Target: BPL/LPL catalytic domain-containing protein, from bacteria

Target sequence: MTPSESQPRPALPGVSQEPRGARDPGPEPFEIWNVWESGAGNAAANMAWDEALLLHAGETSRPVLRFYGWTEPAASFGYFQRFADVARQTPLRPIVRRPTGGGLVPHDADWTYAVVLPAGHPWYALRAEASYLRLHRWLQAAFARLGIETRLAAEPRQVQPGCCFEGYERNDLLWQGRKLAGAAQRRTRAGLLIQGSVQPPPAFGITRTQWHQAMLEAAREVWSVKWESWTPPLSMEGTMRSLLETKYGRPEYHQRR

Starting binder: MRLRLEESGDSFFLSITEGDDVFSAPKSAKRLKQLIKPVADEEEREAFLDLLDRKVRALEEAA

All structures and binding changes here are computed, not measured, and come from how a structure prediction model rates each variant's interface.

## Candidate 1

Q: The binder's Glu18 hydrogen-bonds to target Tyr79 and rests against Tyr79 and Phe80, while its helical Lys30 meets target Gln158. What do E18R and K30R do?

A: Computed binding goes down, and the binder cannot be placed reliably. Reversing the charge at 18 may cost the Tyr79 bond, though K30R could also contribute. The start remains the running best.

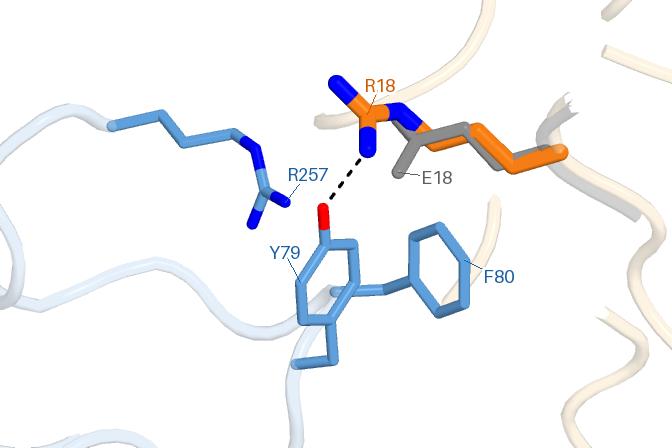
E18R near target Tyr79, Phe80 and Arg257, with the old side chain gray, the new one orange and target residues blue. Throughout, dashed lines are the polar contacts of just the one model drawn; some don't hold up in repeat predictions, and the text doesn't count them.

## Candidate 2

Q: Binder Ile16 touches target Phe80, and Phe23, on the third strand, nestles among target Tyr79, Phe80, Thr100 and Arg186. How do I16V and F23Y fare?

A: Predicted affinity is lower and the pose uncertain. Valine may fall short of Phe80, or the added hydroxyl may fit poorly.

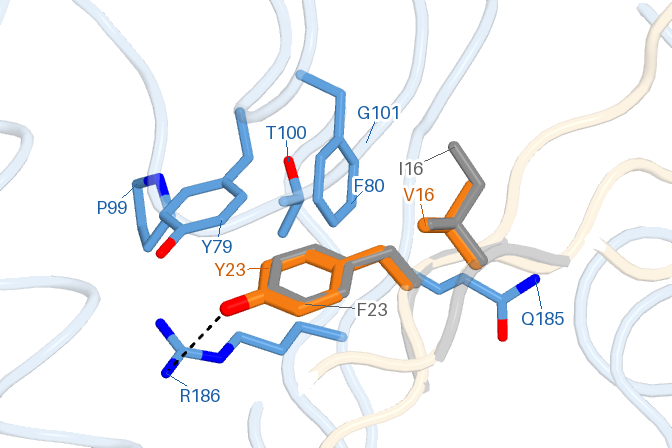
I16V and F23Y near target Tyr79, Phe80, Thr100 and Arg186.

## Candidate 3

Q: Binder Asp21 forms a salt bridge with target Arg186 and touches Thr188. What if D21R accompanies F23L, which replaces the ring beside Tyr79 and Phe80?

A: The pair is predicted to be strongly deleterious, with no dependable pose. Arginine would face a like charge, and leucine probably fills less of the ring's space.

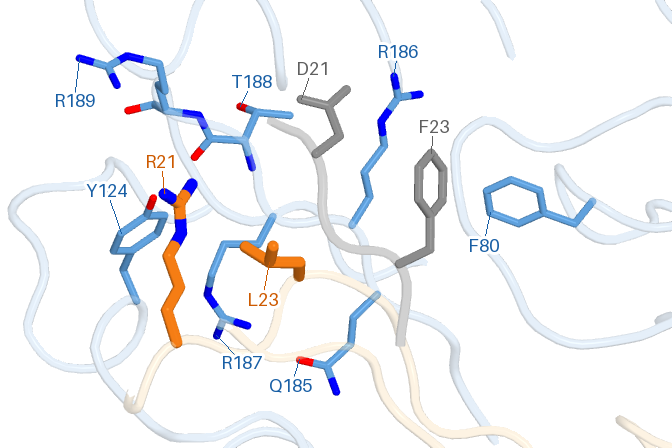
D21R and F23L, overlaid on the earlier pose, near target Phe80, Arg186 and Thr188.

## Candidate 4

Q: D21S replaces the same salt-bridging aspartate, and P38A replaces a helical proline lying against target Arg82. What follows?

A: Computed binding goes up, making this the running best. Ser21 hydrogen-bonds to Arg186, so a neutral partner apparently suffices. Ala38 only grazes Arg82 and Arg257. Binder Arg31 gains bonds to the backbone of target Arg157 and Tyr168, while Glu18 leaves Phe80. Either substitution could drive the gain.

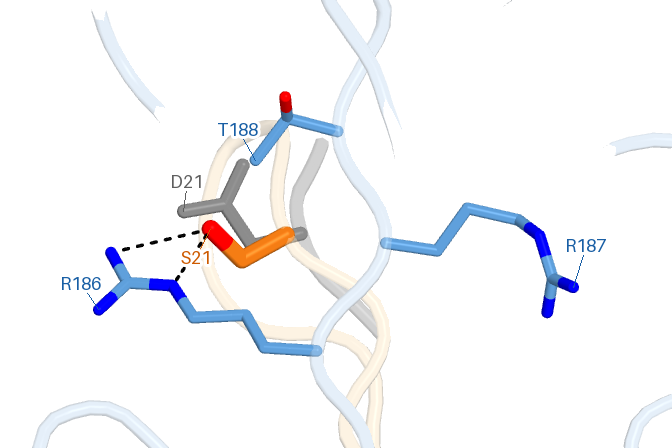
D21S beside target Arg186, Arg187 and Thr188.

## Candidate 5

Q: In the running best, Glu6 on the first strand forms a salt bridge with target Arg127, and Phe23 still sits against Tyr79 and Phe80. What about E6M with F23T?

A: The candidate underperforms badly in silico, and its placement is unreliable. Methionine cannot keep the salt bridge, and threonine is probably too small for the ring's site.

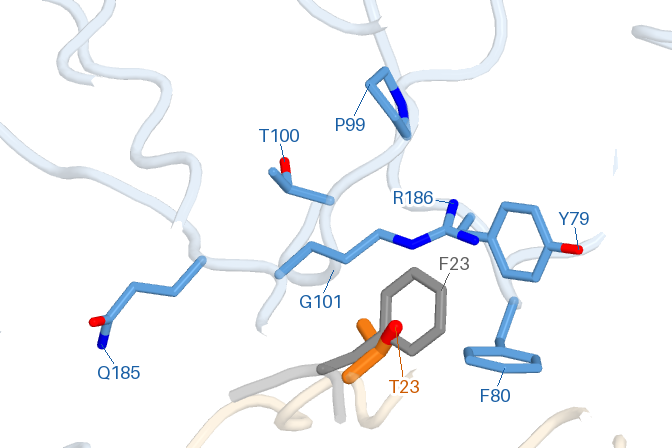
F23T near target Tyr79, Phe80, Thr100 and Arg186.

## Candidate 6

Q: Binder Glu18 bonds to target Tyr79, and Ser24 pairs backbone to backbone with target Gln185. How do E18Y and S24Y compare?

A: Predicted affinity is much lower. Tyr18 touches Tyr79 and Phe80 without the hydrogen bond. Tyr24 contacts Ala128, Gln185 and Arg187 and bonds to Arg187, but the backbone pairing with Gln185 is gone. Its bulk may disturb the joined strands.

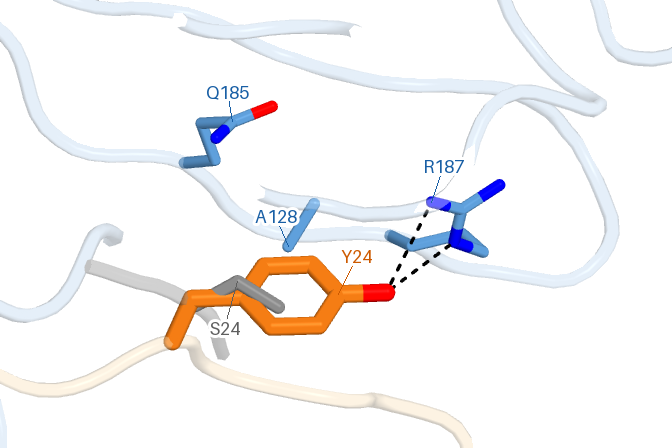
S24Y among target Ala128, Gln185 and Arg187.

## Candidate 7

Q: Binder Glu7 brushes target Glu129, and Ala25, on the third strand, has no lasting contact. What comes of E7F and A25P?

A: Computed binding goes down sharply. Phe7 finds no stable partner, and Pro25 just reaches Ala128. Binder Ser8 loses its bonds to Glu129 and Arg170, and Phe13 leaves Ala128, although Lys27 gains contacts. Proline, lacking a backbone NH, may distort the strand.

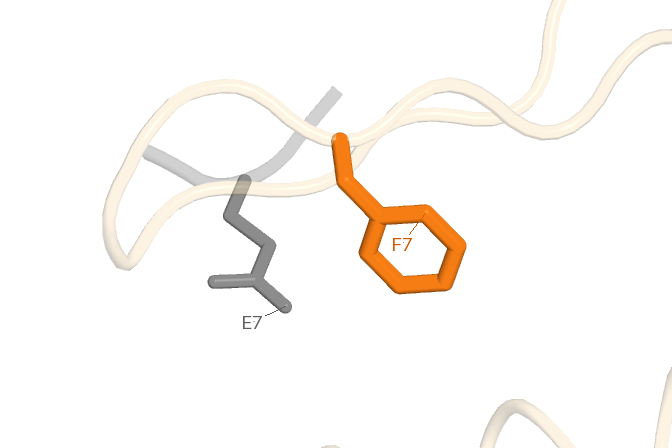
E7F, with the old binder overlaid on the new pose and no target residue close enough to draw.

## Candidate 8

Q: Binder Phe13 lies against target Ala128, Glu129 and Tyr132, and Pro26 against Tyr132 and Glu169. What is the effect of F13M and P26D?

A: This candidate is inferior by the score. Met13 only skims Arg127 and Glu129. Asp26 forms a salt bridge with Arg170 but sits near the like-charged Glu129 and gives up proline's packing, a plausible cost.

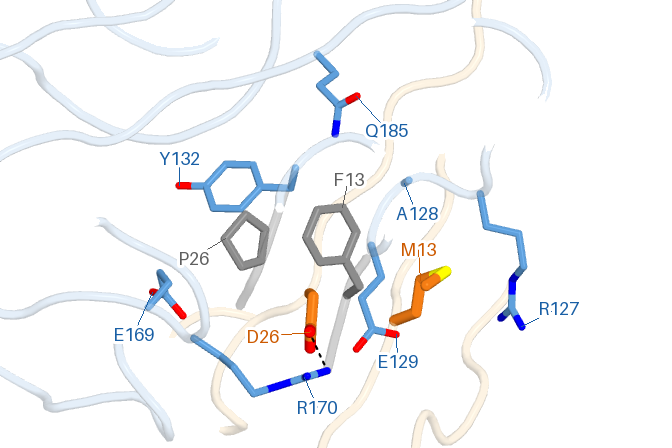
F13M and P26D near target Glu129, Tyr132, Glu169 and Arg170.

## Candidate 9

Q: Binder Ala25 has no regular partner, and Lys27 lightly touches target Gly102, Gly103 and Glu169. What do A25N and K27Y bring?

A: They are predicted to be beneficial and join the running best. Asn25 fits against Gly101 and Ala184 and hydrogen-bonds to the Gly102 backbone. Tyr27 remains peripheral, and binder Arg31 loses its bonds to the target backbone. Asparagine's amide seems suited to this glycine-rich loop, though its effect is not isolated.

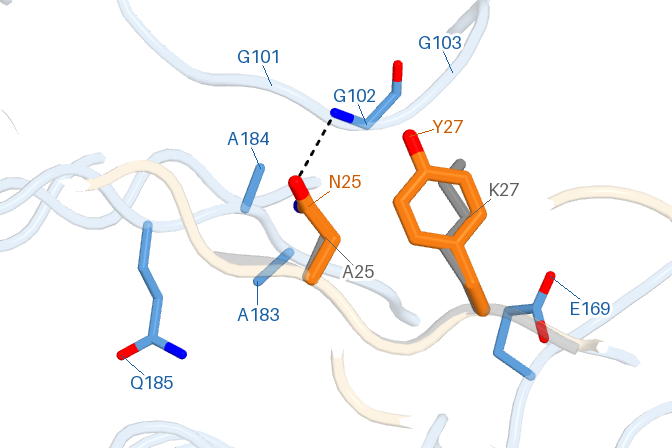
A25N and K27Y near target Gly101, Gly102, Glu169 and Ala184.

## Candidate 10

Q: Binder Asn25 now bonds to target Gly102, and Tyr27 grazes Gly102 and Glu169. How do N25Y and Y27F perform?

A: Predicted affinity is far lower. Tyr25 rests on Gly101 and Gly102 without the bond, and Phe27 only brushes Glu169. The loop seems to prefer a compact hydrogen-bond donor to a ring.

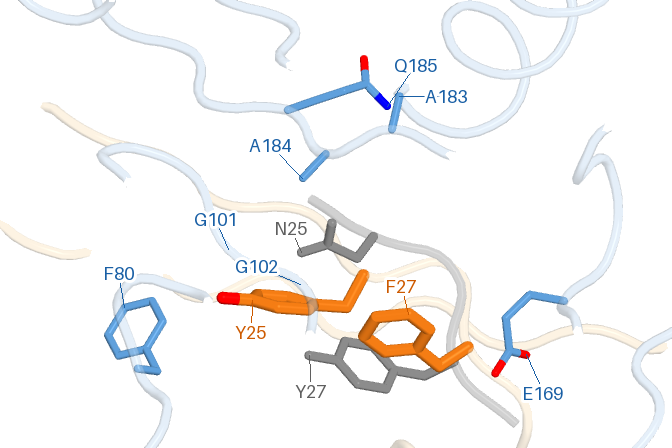
N25Y and Y27F near target Gly101, Gly102 and Glu169.

## Candidate 11

Q: Binder Ser11 touches target Pro156 and Arg170, and Phe23 contacts Tyr79, Phe80, Thr100 and Arg186. What happens with S11D and F23Y?

A: The pair underperforms in silico. Tyr23 keeps all of phenylalanine's partners, while Asp11 retains Pro156 but loses Arg170. That loss may matter, although both candidates carrying F23Y fall short.

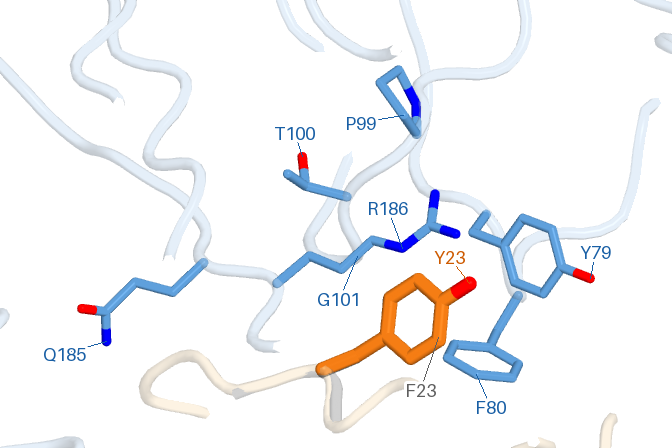
F23Y among target Tyr79, Phe80, Thr100 and Arg186.

## Candidate 12

Q: E18F removes the binder's hydrogen bond to target Tyr79, and F23W enlarges the ring beside Tyr79 and Phe80. What is the result?

A: The combination is predicted to be neutral and is not kept. Phe18 hardly reaches Tyr79. Trp23 preserves the old contacts and adds a bond to the Pro99 backbone, perhaps offsetting the loss at 18.

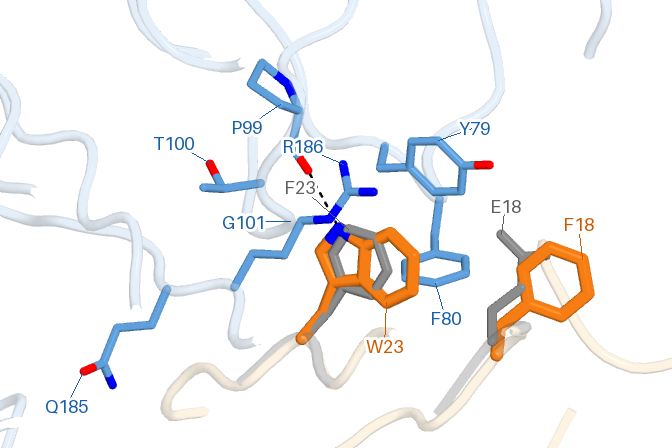
E18F and F23W near target Tyr79, Phe80, Pro99 and Arg186.

## Candidate 13

Q: Binder Phe13 covers target Ala128, Glu129 and Tyr132, while Phe23 adjoins Tyr79, Phe80, Thr100 and Arg186. What about F13Y and F23R?

A: Computed binding is about level, so the running best stands. Both new residues keep the old partners. Arg23 also bonds to the Pro99 backbone, despite lying near the positive Arg186. A long side chain with a flat end can apparently stand in for the ring.

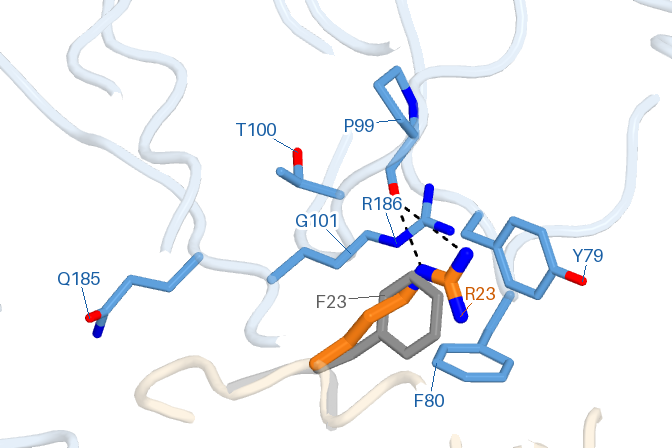
F23R near target Tyr79, Phe80, Pro99 and Arg186.

## Candidate 14

Q: Binder Glu18 bonds to target Tyr79, and the helical Val39 touches target Phe80. How do E18W and V39W fare?

A: Computed binding goes down. Trp18 contacts Tyr79 and Phe80, and Trp39 contacts Phe80 and Arg257. The added packing may not repay the lost hydrogen bond.

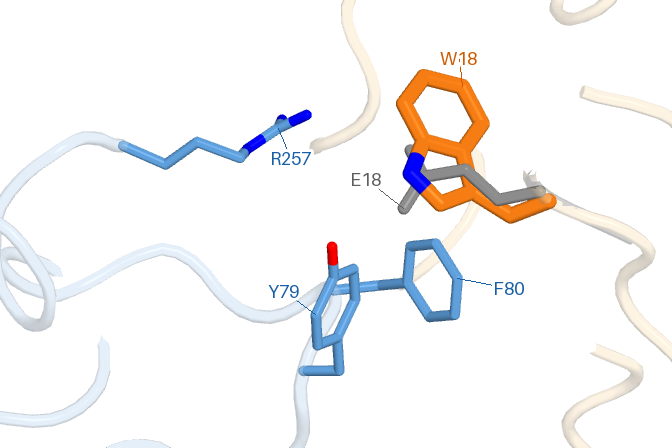
E18W near target Tyr79, Phe80 and Arg257.

## Candidate 15

Q: Binder Phe13 meets target Ala128, Glu129 and Tyr132, and the helical Leu35 grazes Phe80. What do F13M and L35V do?

A: This candidate is superior by the score, and both substitutions are kept. Met13 holds Ala128 and Glu129 but not Tyr132, and Val35 makes no lasting contact. Binder Ala38 leaves Arg82 and gains a backbone bond to Arg257. These contacts do not clearly explain the gain. They do show methionine being accommodated here, which casts more suspicion on P26D in candidate 8.

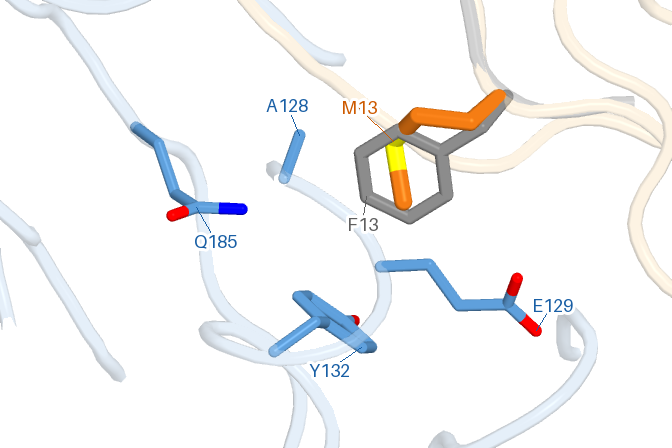
F13M near target Ala128, Glu129 and Tyr132.

## What the target wants

The best design overall carries F13M, D21S, A25N, K27Y, L35V and P38A. Its interface is confidently modelled, and its predicted affinity is far higher than the start's.

Final binder: MRLRLEESGDSFMLSITEGDSVFSNPYSAKRLKQVIKAVADEEEREAFLDLLDRKVRALEEAA

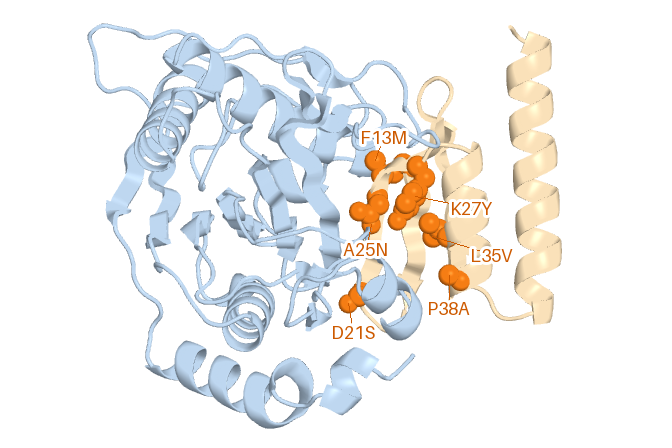
The final complex, with the target pale blue, the binder pale orange and side chains that differ from the start as orange spheres.

Because the substitutions come in pairs, preferences at single positions are inferences. The predictions favor an intact third strand, with binder Val22 and Ser24 pairing through their backbones with target Arg187 and Gln185. Between them, position 23 needs a large side chain against target Tyr79, Phe80, Thr100 and Arg186. Phenylalanine is retained, and tryptophan and arginine appear tolerated, whereas candidates with leucine, threonine or tyrosine rank lower.

Around this core, the favored binder has polar groups with specific target partners: Ser21 for Arg186, Asn25 for the Gly102 backbone and Glu18 for Tyr79. Nonpolar Met13 covers Ala128 and Glu129, Pro26 meets Tyr132 and Glu169, and Ile16 and Val39 rest on Phe80.

The predictions argue against arginine at binder position 21, tyrosine at 24 or 25, proline at 25 and aspartate at 26. No candidate that replaces Glu18 improves computed binding, even when a larger ring adds contacts.